The binder covers a largely nonpolar stretch of a universal stress protein from Saccharospirillum salsuginis, where loops and short helices present methionines, prolines and aromatic rings, with charged residues around the rim. The binder is an 85-residue minibinder with three helices. All structures here are computed, so read every effect on binding as a prediction, not a measurement.

Target sequence: MGLMYTKILVPLDLNEGSFADKAVVAARDLAQQFNAELFLLTVVPGFEMPLVATYFPEQAHQAMMTDAREAVEAEAETVLKGSGVTYHCLVKEGKPVEAIQTEARRLGVDLVVMASHKRRRLERVALGAVTNKVVAQSDVPVLVIKP

Starting binder sequence: GARERATARVFELARQRKRAIREWESVRAAGSSPGSLARQDELLHRIARLYIRIGKVIFDFEDAVGPLQLDAAAFRAVMESPRDD

Computed backbone of the complex, before any changes:
Amino acid sequence: MGLMYTKILVPLDLNEGSFADKAVVAARDLAQQFNAELFLLTVVPGFEMPLVATYFPEQAHQAMMTDAREAVEAEAETVLKGSGVTYHCLVKEGKPVEAIQTEARRLGVDLVVMASHKRRRLERVALGAVTNKVVAQSDVPVLVIKP
Amino acid sequence: GARERATARVFELARQRKRAIREWESVRAAGSSPGSLARQDELLHRIARLYIRIGKVIFDFEDAVGPLQLDAAAFRAVMESPRDD
Repeated sequence: MGLMYTKILVPLDLNEGSFADKAVVAARDLAQQFNAELFLLTVVPGFEMPLVATYFPEQAHQAMMTDAREAVEAEAETVLKGSGVTYHCLVKEGKPVEAIQTEARRLGVDLVVMASHKRRRLERVALGAVTNKVVAQSDVPVLVIKP
Repeated sequence: GARERATARVFELARQRKRAIREWESVRAAGSSPGSLARQDELLHRIARLYIRIGKVIFDFEDAVGPLQLDAAAFRAVMESPRDD
């Protein structure tokens, strides 16, 4: 067999633009090399501040989830169309680190590919808090794509 | 400092979201013509985007500093006030 990776999770922050593209591109290239499936995951805020969530109409919640799904599907189309890579688009609501780890375990992924977030520290590429925690807590290898 | 700026930003976005929710409720109560339904949809998406922006402000602050410690009584007072400010 010789295959190293079979299922790759790609957590995306769709507000990061080019950083998200780089992580998906890297994951695409790896999936082509290893004939792996990709799982593109976006996590939208859930009840991280229950007080804030109290005033959120159900119809607006539905619009949020629809928008998030359309966004991750558009990113997948942009990068993965024509690549021959099998991929799936997932939207979860909640805390990002918990959602990433839960989905990684649920899907049985053997690699996580994610971008580092821009830090407000000048000119230094640094991991964001989500990326740092995923790296620290992951049961599988994590590939961090820097800008 | 950074806590005060993040708190102020959350409150500003919350007021915008409150106004959008109130406008959405008013448009919905007025009927279901095609123009009304289109406006309702626009307002629901605005409400959703504002919710996401609030979440991003909180995440960014907590990433850099630590828990924001939003004053619940102050936040509830803003959201439950009959005024839009």

The binder's second helix runs along the target from Gln59 and Met64 to Pro96, while its first and third helices flank the target segment from Leu51 to Pro57. Every substitution is in the binder, and each mutant is built on and compared with the working design, the best one up to that point.

## Mutant 1: Y51I+F59L

Predicted binding verdict for Y51I+F59L: worsened. In the second helix, binder Tyr51 lies against target Val52, Phe56 and Met64 and hydrogen-bonds to the backbone of Gly46. Isoleucine keeps Phe56 and finds Phe47, but gives up the rest. Binder Leu59 retains target Pro96 and adds Pro45. Losing the ring at 51 is the likelier cost, though the paired change prevents certainty. The starting sequence remains the working design.

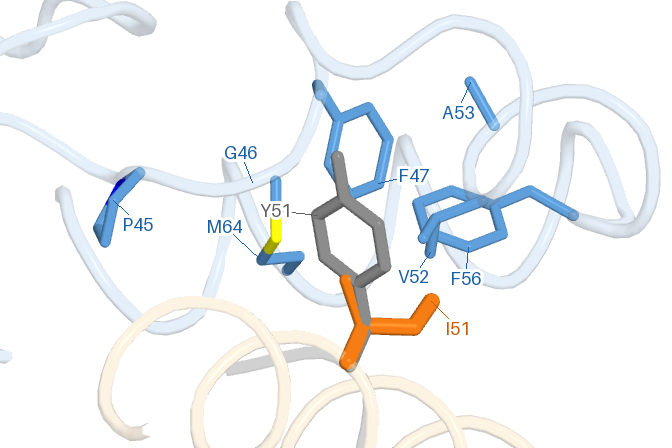
Y51I, with the old side chain gray, the new one orange and target residues, including Gly46, Phe47, Val52, Phe56 and Met64, blue. The close-ups each come from a single predicted structure, whose polar contacts are dashed; only those that persist from model to model count as bonds in the text.

## Mutant 2: D63Y

I'd call D63Y neutral for predicted binding. Binder Asp63, also in the second helix, only grazes target Ala129. The larger tyrosine reaches Ala129, Asn132 and Lys133 and hydrogen-bonds to Asn132. These added contacts bring no clear benefit, so the substitution is not kept.

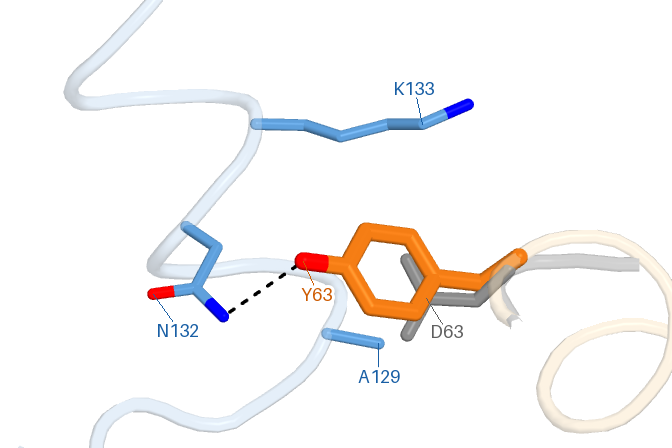
D63Y near target Ala129, Asn132 and Lys133, with the old binder laid onto the new pose.

## Mutant 3: I52F+F75W

Introducing I52F+F75W is expected to leave binding intact. Binder Phe52 meets target Pro45 and Met64, just as isoleucine does. In the binder's third helix, Trp75 keeps target Leu51 and Val52 and loses Tyr55, while adding hydrogen bonds to Thr54 and the Leu51 backbone. This looks like an even trade, and neither substitution is carried forward.

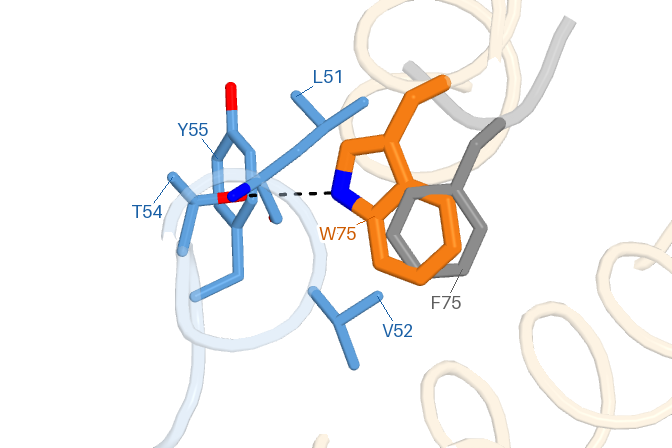
F75W beside target Leu51, Val52, Thr54 and Tyr55.

## Mutant 4: R28H+L44Y

Against the target, the R28H+L44Y form is predicted to perform far worse than the working design. Binder residue 28, in the first helix, hardly reaches target Gln59 as either arginine or histidine. Binder Tyr44, in the second, keeps leucine's contacts with target Gln59 and Ala60, adds Ala63 and hydrogen-bonds to Gln59. The contacts do not explain so large a drop, and the pair is discarded.

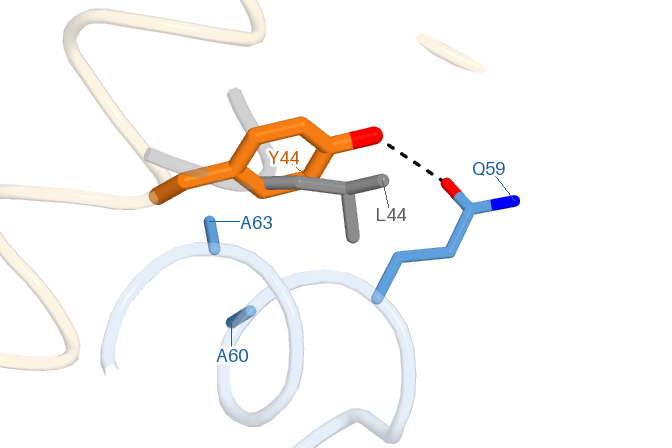
L44Y beside target Gln59, Ala60 and Ala63.

## Mutant 5: W24L+A64W

For W24L+A64W, the computed binding verdict is steady. Shrinking binder Trp24 in the first helix removes its contact with target Pro57 and Gln59. In the second helix, Trp64 reaches target Ala129, where alanine has no lasting partner. A loss at one end may offset a gain at the other, and the working design stays the same.

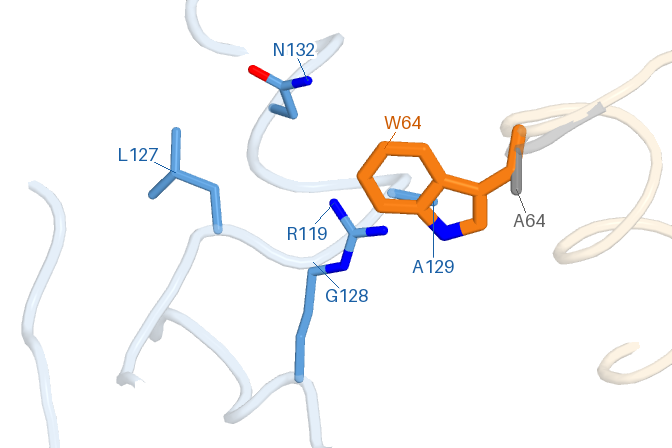
A64W near target Leu127, Gly128 and Ala129, with the old binder laid onto the new pose.

## Mutant 6: Y51F

I'd call Y51F a predicted winner for binding the target. Removing the hydroxyl from binder Tyr51 costs the hydrogen bond to target Gly46, but the ring keeps Val52, Phe56 and Met64 and adds Pro45, Met49 and Ala53. It seems to settle more fully into this nonpolar pocket. Elsewhere, binder Lys56 gains a salt bridge to target Glu16. Y51F enters the working design.

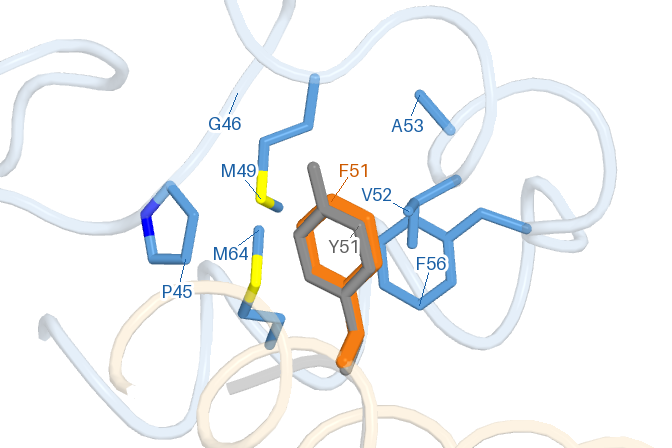
Y51F among target Pro45, Gly46, Met49, Val52, Ala53, Phe56 and Met64.

## Mutant 7: L44W+F51L

Introducing L44W+F51L is predicted to lower binding sharply. The mutant cannot be placed reliably on the target, so its contacts cannot be read. Tryptophan may crowd the spot that binder Leu44 occupies beside target Gln59 and Ala60, and leucine may underfill the pocket around binder Phe51. Either could be responsible, and both are dropped.

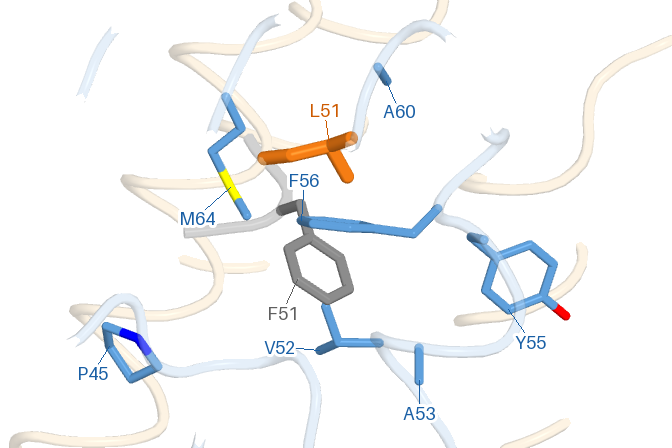
F51L with target Pro45, Val52, Phe56 and Met64.

## Mutant 8: R17P+E80Q

The R17P+E80Q form performs worse than the working design in the prediction. Binder Arg17, in the first helix, hydrogen-bonds to the backbone of target Val52 and rests against Tyr55. Proline does neither and, lacking a backbone NH, may disturb the helix. In the third helix, binder Gln80 still touches target Tyr55 but loses glutamate's hydrogen bond to it. Binder Phe51 and Ile52 also lose target Pro45, suggesting a wider loosening. The pair is set aside.

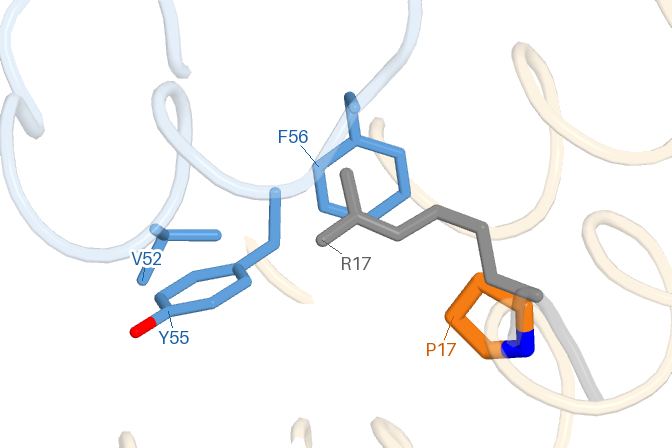
R17P near target Val52, Tyr55 and Phe56.

## Mutant 9: R17K+H45F

Modelled binding verdict, R17K+H45F: steady. Binder Lys17 preserves the hydrogen bond to the target's Val52 backbone, though not the Tyr55 contact. In the second helix, binder Phe45 covers target Ala63 and Asp67 as histidine does, but cannot hydrogen-bond to Asp67. That bond appears dispensable. Neither substitution is kept.

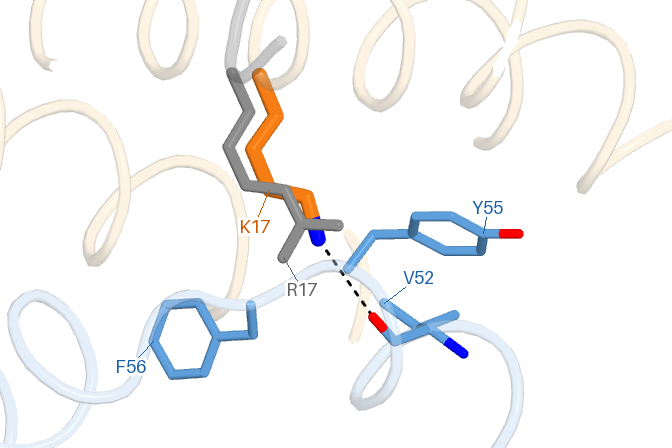
R17K near target Val52, Tyr55 and Phe56.

## Mutant 10: R17W+D63Y

I'd call R17W+D63Y a winner by a wide predicted margin. Binder Trp17 gives up arginine's backbone hydrogen bond and lays its broad ring against target Val52, Tyr55 and Phe56. Binder residue 63 trades a salt bridge with target Lys133 for contact with Pro96, Val97, Ala129, Val130 and Lys133, plus hydrogen bonds to Glu98 and the Val97 backbone. Salt bridges also appear from binder Lys56 to target Asp13 and from binder Glu62 to target Lys95.

Recall that D63Y alone is neutral in mutant 2, where the ring sits differently. The gain could come from Trp17, from a better seat for Tyr63 in this background, or from both. Both join the working design.

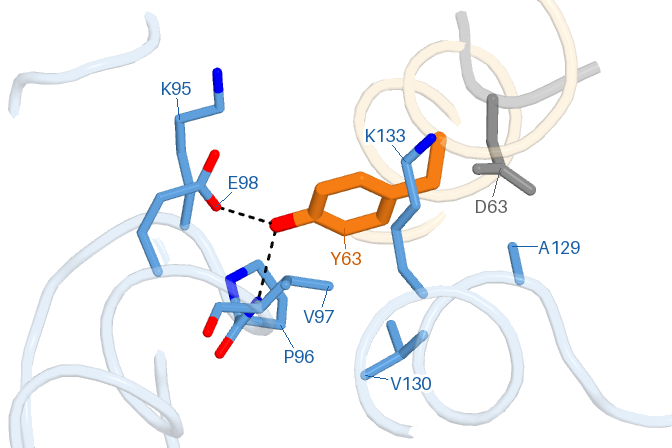
D63Y among target Pro96, Val97, Glu98, Ala129, Val130 and Lys133.

## Mutant 11: L44I+Y63R

Introducing L44I+Y63R is expected to lower binding. Binder Ile44 keeps leucine's partners, target Gln59 and Ala60. Binder Arg63 holds only target Ala129 and Val130, losing tyrosine's other contacts and its hydrogen bonds, and it brings positive charge near target Lys133. That makes position 63 the stronger suspect, although isoleucine is not cleared. The working design is unchanged.

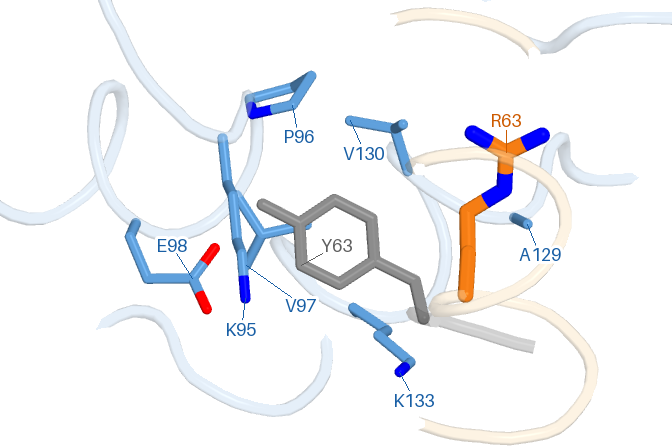
Y63R near target Val97, Glu98, Ala129, Val130 and Lys133.

## Mutant 12: I52L+F59M

Against the target, the I52L+F59M form is computed to do worse than the working design. Binder Leu52 keeps target Pro45 and Met64 and adds Val44. Binder Phe59 by now spans target Pro45, Glu48, Met49, Lys95 and Pro96, whereas methionine reaches only Pro96. The lost coverage is a tempting explanation, but this pair cannot separate it from the altered branching at 52. Neither is adopted.

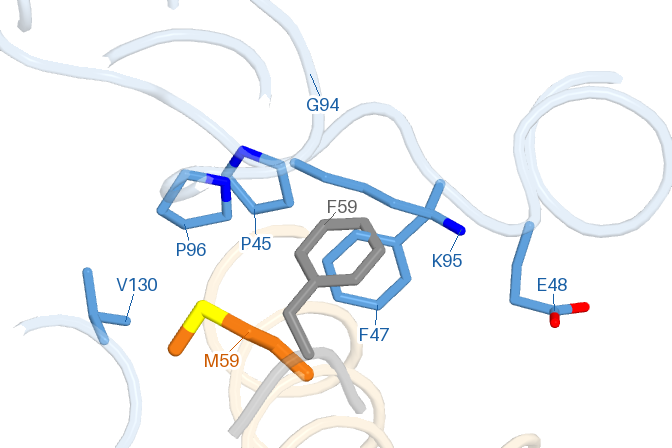
F59M near target Pro45, Glu48, Lys95 and Pro96.

## Mutant 13: I58D+Y63V

With I58D+Y63V, the predicted binding verdict is worsened. Binder Asp58, in the second helix, still meets target Met49, but puts a charge against a nonpolar side chain that suits isoleucine. The short Val63 reaches only target Ala129 and cannot make tyrosine's hydrogen bonds. Binder Phe51 also loses target Met49. Both substitutions plausibly hurt, and both are dropped.

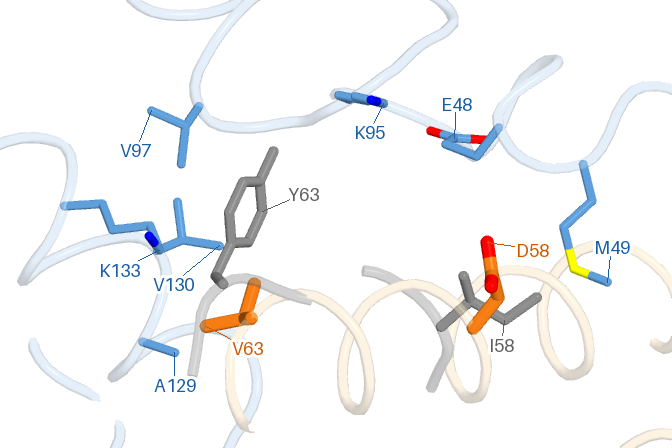
Y63V and I58D with target Met49, Val97, Ala129, Val130 and Lys133.

## Mutant 14: K56L+L70M

I'd call K56L+L70M neutral for modelled binding. Binder Leu56 forfeits lysine's salt bridges to target Asp13 and Glu16 and merely brushes Asn15. Binder loop residue 70 stays at the fringe of target Leu51 as either leucine or methionine. The bridges seem to be worth little, as is common where water competes for charged groups. The pair is not kept.

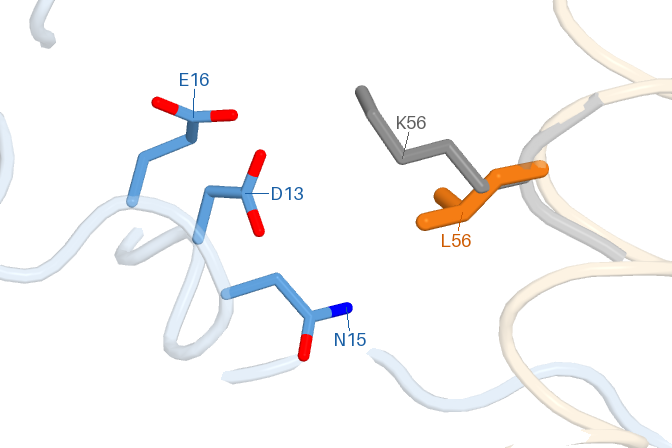
K56L near target Asp13, Asn15 and Glu16.

## Mutant 15: F59M

Introducing F59M alone is predicted to leave binding intact. Binder Met59 keeps target Lys95 and Pro96 while losing Pro45, Glu48 and Met49, so the ring's extra reach seems unnecessary. This shifts suspicion in mutant 12 toward I52L, or toward the combination. Phe59 stays in the working design.

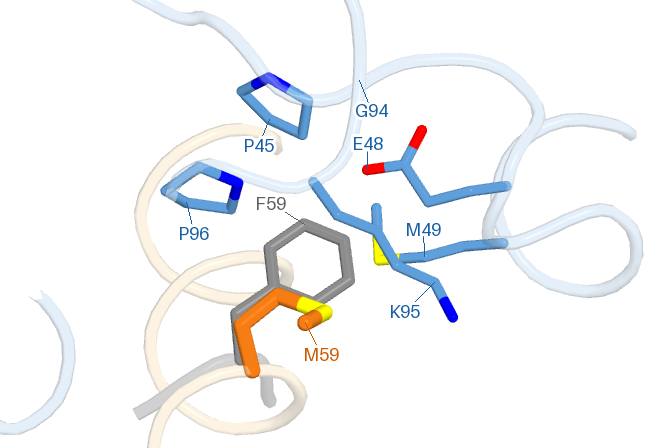
F59M with target Pro45, Glu48, Met49, Lys95 and Pro96.

## Mutant 16: H45R+M79F

The H45R+M79F form is predicted to perform on a par with the working design. Binder Arg45 replaces histidine's contacts at target Ala63 and Asp67 with salt bridges to Asp67 and Glu70. In the third helix, binder Phe79 meets target Tyr55 as methionine does, but neighboring Glu80 loses its hold on that ring. The new charge pairs bring no net gain, and neither substitution is retained.

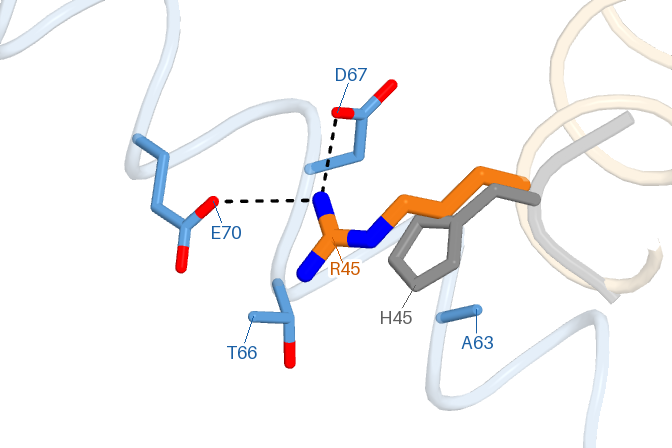
H45R near target Ala63, Asp67 and Glu70.

## Mutant 17: F51Y+D60E

Computed binding verdict, F51Y+D60E: improved. Binder Tyr51 restores the hydrogen bond to the target's Gly46 backbone, this time keeping Pro45, Met49, Val52, Phe56 and Met64 and regaining Ala53. Binder Glu60, further along the helix, touches target Ala129 as aspartate does, and binder Tyr63 gains packing against target Glu98.

Mutant 6 favors the opposite swap at 51. Perhaps the surrounding changes now let tyrosine both fill the pocket and make its hydrogen bond, though D60E may instead supply the gain. Both enter the working design.

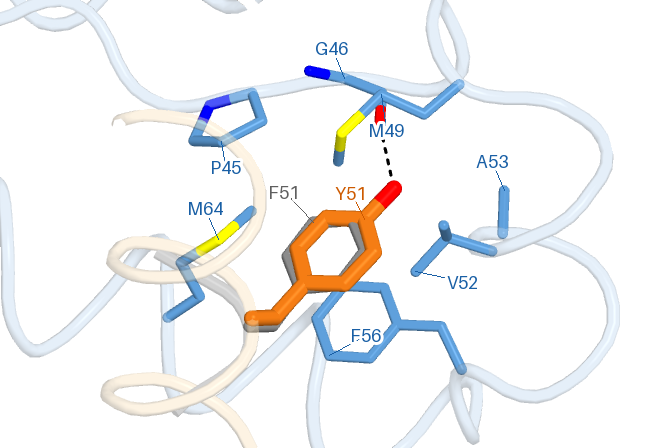
F51Y among target Pro45, Gly46, Met49, Val52, Ala53, Phe56 and Met64.

## Mutant 18: H45N

I'd call H45N neutral for predicted binding. The smaller binder Asn45 loses histidine's contact and hydrogen bond with target Asp67 and only skims Ala63. Together with the phenylalanine and arginine variants, this suggests that little depends on this position. His45 stays.

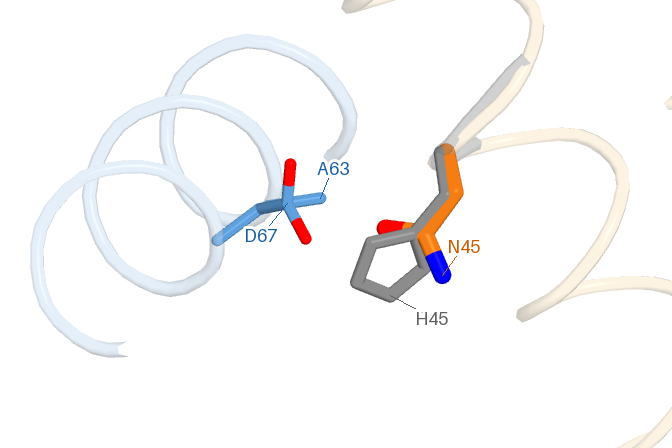
H45N near target Ala63 and Asp67.

## What this target wants

The best design overall is mutant 17, which differs from the start by R17W+D60E+D63Y, with position 51 back at tyrosine. Its interface is modelled with confidence, and its predicted binding is far better than that of the starting design.

Final binder sequence: GARERATARVFELARQWKRAIREWESVRAAGSSPGSLARQDELLHRIARLYIRIGKVIFEFEYAVGPLQLDAAAFRAVMESPRDD

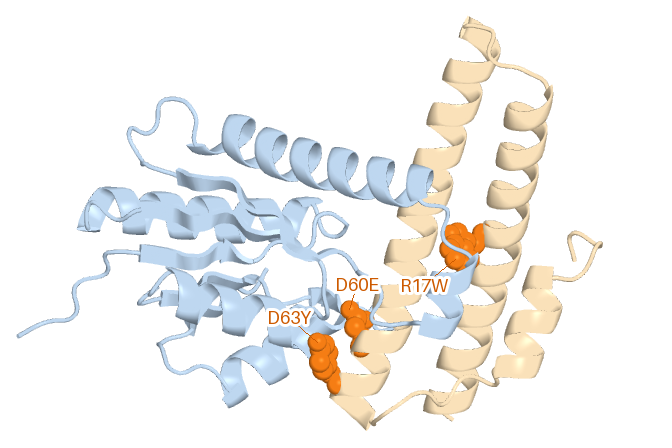
The whole final complex, with the target pale blue, the binder pale orange and the side chains that differ from the start as orange spheres.

The predictions favor aromatic rings at three binder positions. Position 51 takes phenylalanine or tyrosine, depending on context, in the pocket lined by target Pro45, Met49, Val52, Phe56 and Met64. Trp17 covers target Val52, Tyr55 and Phe56, and Tyr63 lies between target Pro96 and Lys133, hydrogen-bonding to Val97 and Glu98. These last two earn their place as a pair, and Glu60 likewise arrives only alongside Tyr51.

Around them, the predictions favor keeping binder Leu44, Ile52 and Ile58 against the target's nonpolar surface, with phenylalanine or methionine at 59 over target Pro96. Binder position 45 is permissive, and salt bridges from 45 or 56 show no clear benefit.

The choices to avoid, each seen only in a paired mutant predicted to bind worse, are aliphatic side chains at binder position 51, bulky rings at 44, proline at 17, aspartate at 58, and arginine or valine in place of a well-seated Tyr63.